Side-chain swaps in an antibody Fv modelled against a GHMP kinase domain

The target was a GHMP kinase N-terminal domain-containing protein from Bacillota.

Target sequence: MYRVKVPATSANMGPGFDCMGVALDIYNTVAAEEIPEGLVIENHGRDAGLIGKDDSNLIYKAMKTVFEKVGYIPAGLKITSYNEIPVARGLGSSAASTAAGLILANAMTG

Starting Fv, numbered sequentially along each chain: VH: EVQLVESGGGLVKPGGSLKLSCAASGFSFKKSAMSWVRQTPEKRLEWVAMIWFDGSLIYYPDSVKGRFTISRDNAKNTLYLQMSSLRSEDTAMYYCARHRYRKGFDYWGQGTLVTVSS VL: DIQMTQSPASQSASLGESVTITCLASQTIRDRLAWYQQKPGKSPQLLIYAADKLADGVPSRFSGSGSGTKFSFKISSLQAEDFVSYYCQQSRLAPLTFGGGTKLEIK

All structures and binding effects were predicted from modelled interfaces, not measured.

In round 1, light Arg30His left predicted affinity about level. The CDR-L1 arginine had hydrogen-bonded to the backbone of target Met108, whereas histidine made no stable contact, suggesting that this bond contributed little. The starting design remained the baseline.

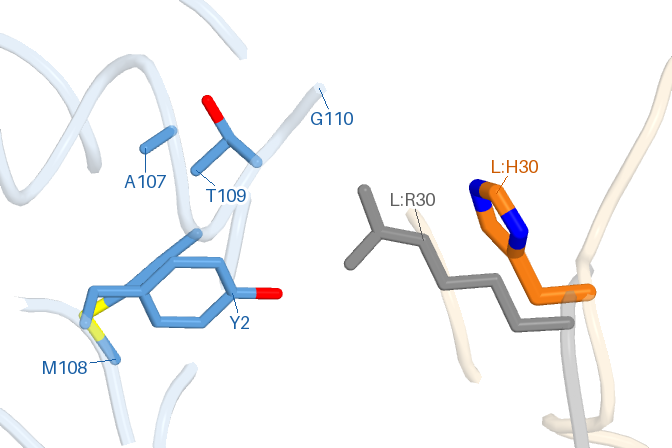
Light Arg30His near target Met108 and Thr109, with the old side chain gray, the new one orange and target residues blue. Here and below, any dashes link polar atoms that lie close in one sampled model; only those that persist from model to model count as bonds in the text.

Round 2, light Arg92Leu, was predicted to bind better. This CDR-L3 position gave up a hydrogen bond to the backbone of target Thr109 and only grazed target Tyr72. Heavy Trp52 and Leu57 gained nonpolar contacts with target Leu77 and Ile73, respectively, so the benefit may have been indirect. The swap entered the baseline.

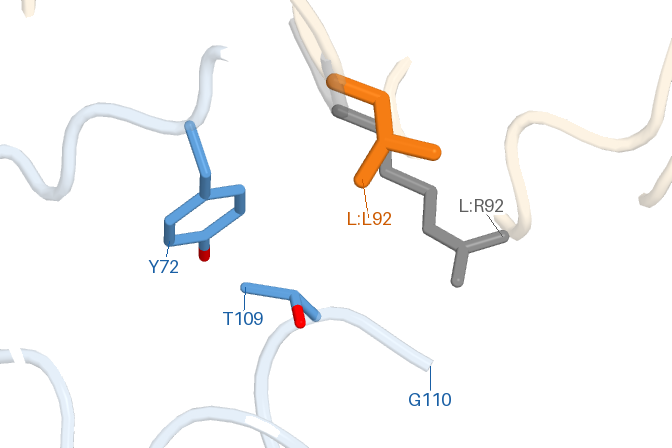
Light Arg92Leu near target Tyr72, Thr109 and Gly110.

The effect of heavy Ala33Asp/Leu57Thr with light Arg30Lys in round 3 was a large reduction in predicted binding. No reliable complex emerged, so new contacts could not be assessed. Heavy Ala33 had lain near target Pro74 and Ala75, and heavy Leu57 against target Phe67, Glu68 and Ile73. Adding polarity to these largely nonpolar sites was a plausible cause, though no swap was isolated.

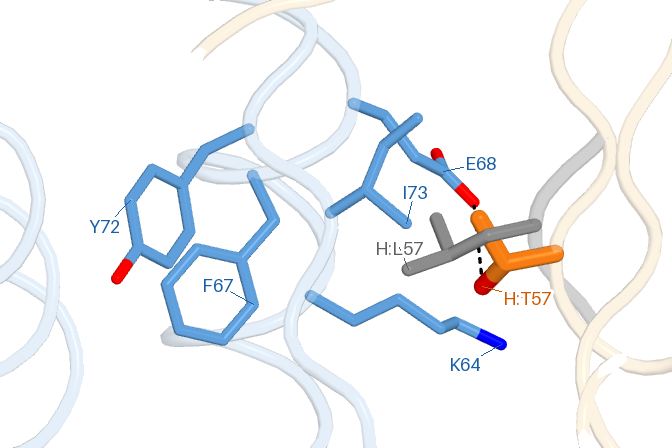
Heavy Leu57Thr beside target Phe67, Glu68 and Ile73.

When heavy Leu57Asp was introduced alone in round 4, predicted affinity fell sharply, again without a dependable binding pose. A carboxylate at this CDR-H2 position would probably be poorly solvated against target Phe67 and Ile73 and repelled by target Glu68. The baseline kept leucine.

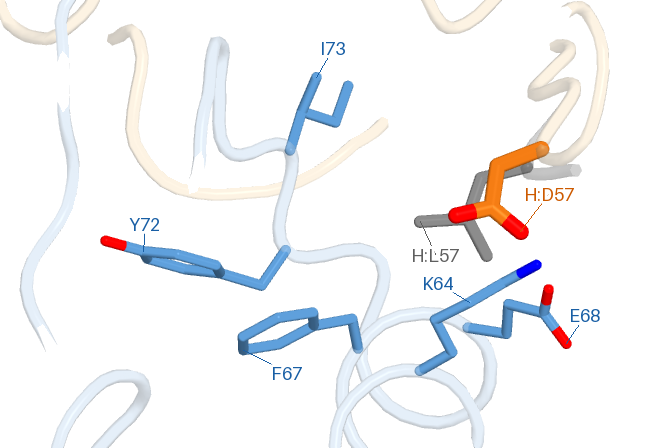
Heavy Leu57Asp beside target Lys64, Phe67, Glu68 and Ile73.

Round 5, heavy His99Tyr with light Leu96Phe, was predicted to bind better. The CDR-H3 tyrosine rested on target Ala75, as histidine had. In CDR-L3, phenylalanine reached target Ile73 where leucine had made no lasting contact, although heavy Leu57 lost touch with that residue. Aromatic cover of this nonpolar loop may have helped, but the swaps could not be credited separately. Both joined the baseline.

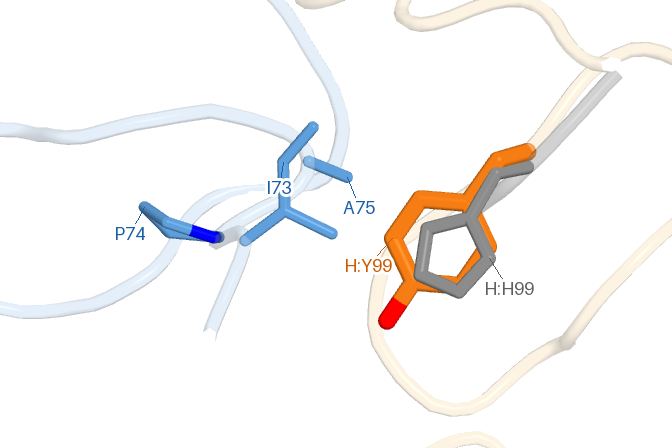
Heavy His99Tyr beside target Ile73, Pro74 and Ala75.

The effect of heavy Ala33Lys with light Leu93Gly/Phe96Asn in round 6 was a large drop in computed affinity. Lysine extended along target Ile73 to Ala75 and added a backbone hydrogen bond. However, light 93 lost target Val70 and Tyr72, light 96 lost target Ile73, and heavy Tyr59 lost its bonds to the backbone of target Phe67 and Tyr72. These losses probably outweighed the gain.

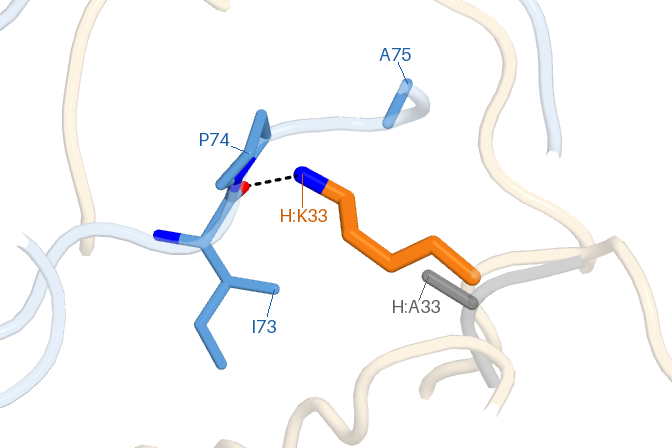
Heavy Ala33Lys beside target Ile73, Pro74 and Ala75.

With heavy Ser28Gly/Tyr101Leu and light Leu92Tyr in round 7, predicted affinity fell steeply. Heavy 28 still just brushed target Glu37, heavy Leu101 extended its contact from target Glu34 to Ile35 and Pro36, and light Tyr92 stayed on target Tyr72 while bonding to the backbone of target Thr109. The contacts did not explain the decline.

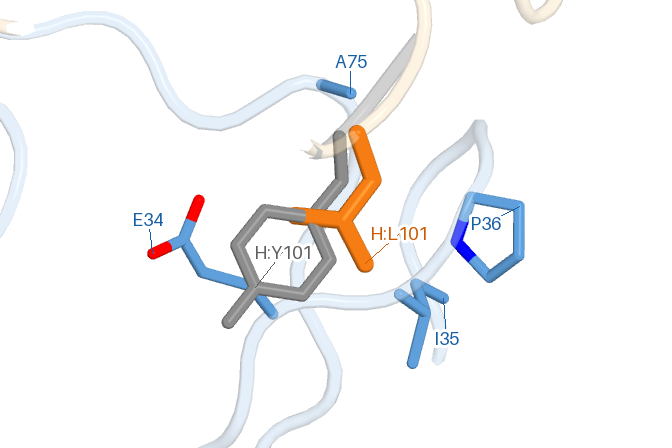
Heavy Tyr101Leu beside target Glu34, Ile35 and Pro36.

Round 8, heavy Arg100Lys, was predicted to bind far worse. The CDR-H3 salt bridge to target Glu37 survived, and only the bond from light Arg30 to target Met108 disappeared, a loss tolerated in round 1. Charge alone seemed insufficient, perhaps because arginine's flat guanidinium group engages a carboxylate better than lysine's amine does.

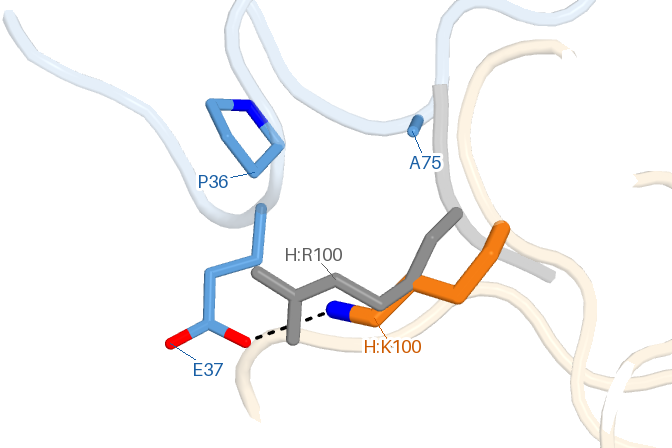
Heavy Arg100Lys near target Pro36, Glu37 and Ala75.

The effect of heavy Ala33Trp/Tyr101Lys with light Phe96Ile in round 9 was a reduction in predicted binding. Heavy Lys101 formed a salt bridge with target Glu34, and light Ile96 still touched target Ile73. Heavy Trp33 took up contact with target Ile73 and a bond to the backbone of target Pro74, both of which heavy Trp52 lost, suggesting that the rings competed for space. Heavy Lys31 also lost its backbone bond to target Gly38.

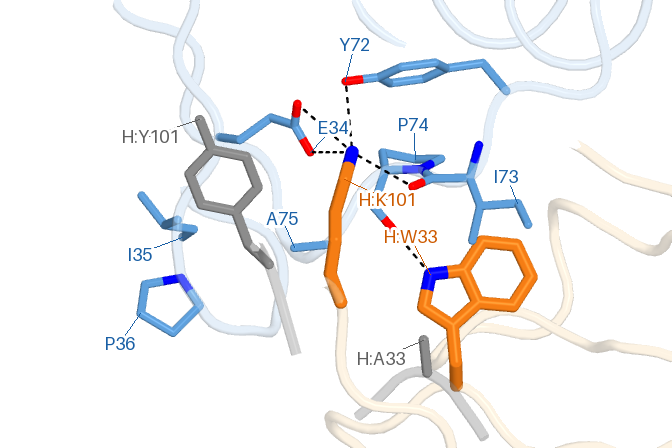
Heavy Tyr101Lys and Ala33Trp near target Glu34, Tyr72, Ile73 and Pro74.

When heavy Asp54Gln/Leu57Ile/Tyr99Phe was introduced in round 10, modelled affinity dropped markedly. Glutamine kept the hydrogen bond to target Tyr60, isoleucine stayed against target Phe67 and Glu68, and phenylalanine touched target Ile73 as well as Ala75. Heavy Trp52 lost target Leu77, but so small a change hardly accounted for the result.

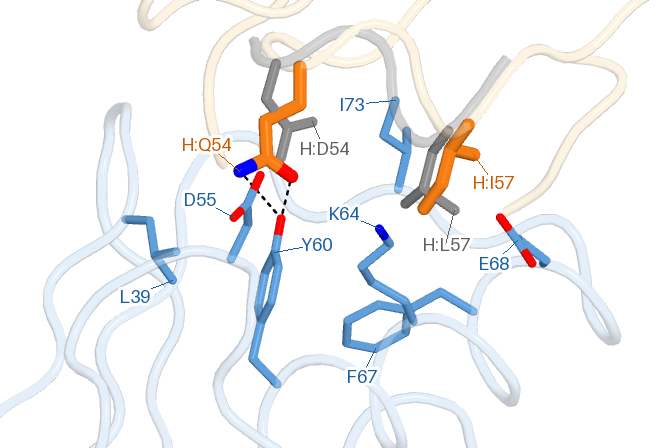
Heavy Leu57Ile and Asp54Gln near target Tyr60, Lys64, Phe67 and Glu68.

Round 11, heavy Lys31Ser/Phe53Glu/Tyr101His, was predicted to bind much worse. Histidine hydrogen-bonded to target Glu34 and reached target Tyr72 and Ala75. Serine, however, lacked the backbone bond to target Gly38, glutamate lost phenylalanine's hold on target Gly38 and Leu39, and heavy Asp54 no longer bonded to target Tyr60. Replacing a ring with an acid near target Leu39 and Glu37 may have loosened this edge.

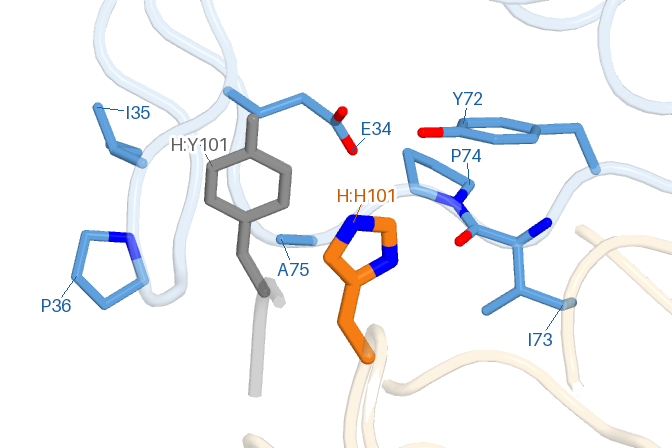
Heavy Tyr101His near target Glu34, Tyr72 and Ala75.

The effect of light Leu93Arg in round 12 was a decrease in predicted binding. Arginine retained target Val70 and bonded to the backbone of target Thr109, but lost target Tyr72. Nonpolar contact with that ring appeared more valuable than the new polar link.

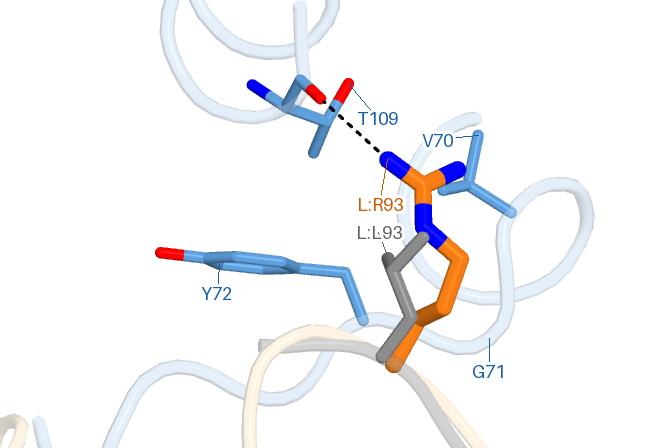
Light Leu93Arg near target Val70, Tyr72 and Thr109.

With heavy Tyr59His/Arg100Asn in round 13, predicted affinity fell substantially. The shorter histidine kept the bond to the backbone of target Tyr72 but lost the one to target Phe67. Neutral asparagine gave up the salt bridge to target Glu37, and heavy Asp54 came near the like-charged target Asp55. Any of these could have contributed.

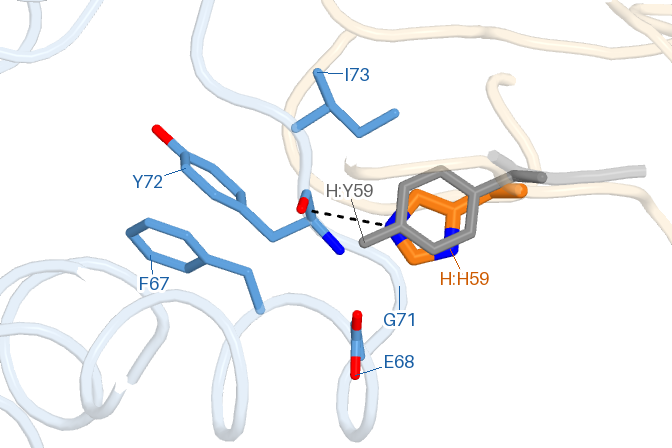
Heavy Tyr59His beside target Phe67, Glu68, Tyr72 and Ile73.

Round 14, heavy Leu57Phe with light Leu92Met, was predicted to bind far worse. Methionine remained on target Tyr72, and phenylalanine added contacts with target Lys64 and Pro74. Yet heavy Trp52 lost target Ile73, heavy Ser56 lost target Lys64, and heavy Asp54 approached target Asp55. The larger ring may have displaced its CDR-H2 neighbours.

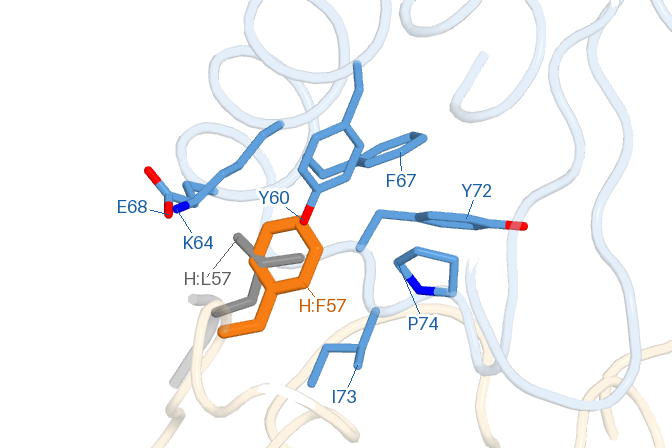
Heavy Leu57Phe near target Lys64, Phe67, Glu68 and Pro74.

The effect of heavy Ile51Thr with light Leu93Asn in round 15 was weaker predicted binding. Heavy 51 scarcely reached target Ile73 in either form, while asparagine traded target Val70 and Tyr72 for Gly71. This fitted a preference for leucine at light 93, without excluding a role for the threonine. The round 5 design remained the baseline.

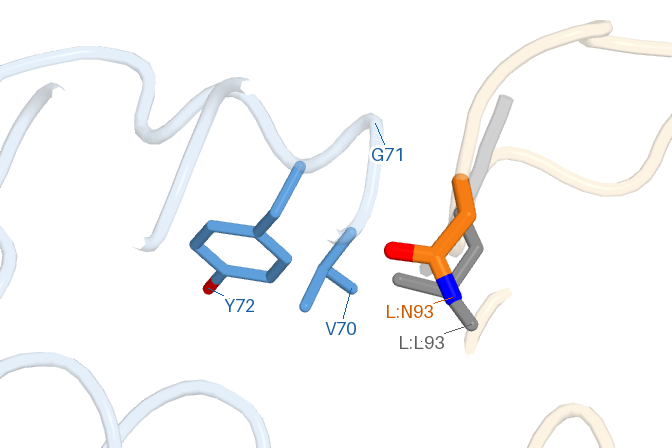
Light Leu93Asn near target Val70, Gly71 and Tyr72.

When heavy Ser28Glu/Tyr101His/Arg102Pro was introduced in round 16, predicted affinity rose. Histidine lay along target Glu34, Ile35 and Pro36, with a backbone-to-backbone hydrogen bond to Pro36, which heavy Arg100 also now touched. Position 102 made no stable contact before or after, and heavy Glu28 sat near the like-charged target Glu37. Because Tyr101His had also appeared in round 11, its value may have depended on context, perhaps on proline stiffening CDR-H3. All three swaps were retained.

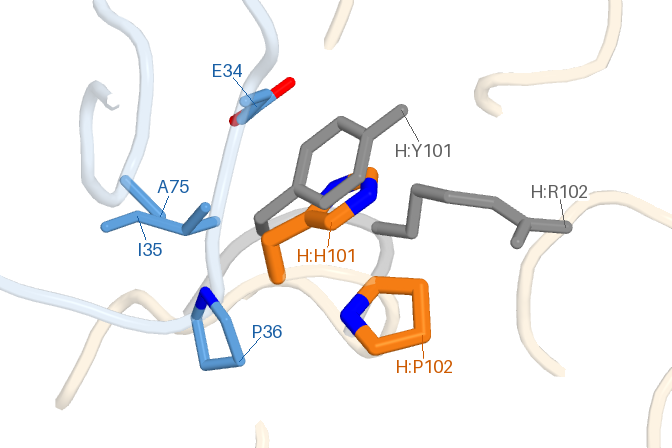
Heavy Tyr101His and Arg102Pro near target Glu34, Ile35 and Pro36.

The round 16 design was the best overall, with a confidently modelled interface and far better predicted binding than the start. It carried heavy Ser28Glu/His99Tyr/Tyr101His/Arg102Pro and light Arg92Leu/Leu96Phe.

Its sequence was: VH: EVQLVESGGGLVKPGGSLKLSCAASGFEFKKSAMSWVRQTPEKRLEWVAMIWFDGSLIYYPDSVKGRFTISRDNAKNTLYLQMSSLRSEDTAMYYCARYRHPKGFDYWGQGTLVTVSS VL: DIQMTQSPASQSASLGESVTITCLASQTIRDRLAWYQQKPGKSPQLLIYAADKLADGVPSRFSGSGSGTKFSFKISSLQAEDFVSYYCQQSLLAPFTFGGGTKLEIK

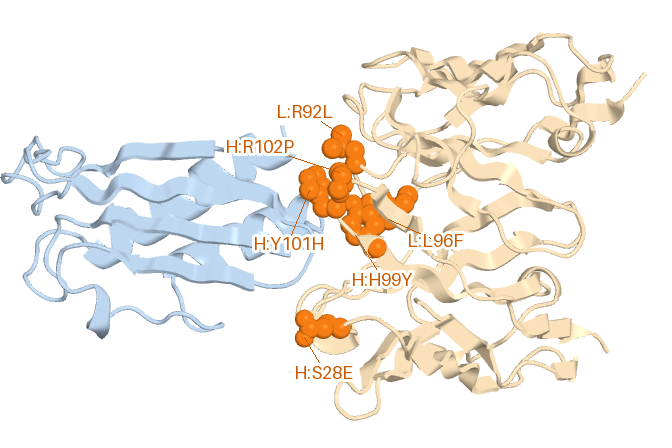
The whole final complex, with the target pale blue, the binder pale orange and side chains differing from the start as orange spheres.

The predictions favored nonpolar and aromatic cover of the target surface from Phe67 to Ala75, supplied by heavy Trp52, Leu57, Tyr59 and Tyr99 and light Leu93 and Phe96, with heavy Phe53 on target Leu39. At the acidic edge, they favored arginine at heavy 100 against target Glu37, while light Arg32 paired with target Glu34. Backbone bonds from heavy Lys31, Tyr59 and His101 and light Ala94 completed the modelled interface.

Single swaps gave the clearest guidance: prefer leucine to arginine at light 92 and 93, and avoid aspartate at heavy 57 and lysine at heavy 100. Combined swaps argued more tentatively against bulk or charge at heavy 33 and any replacement of heavy Leu57. Extra contacts often accompanied weaker predicted binding, particularly when neighbouring residues lost theirs.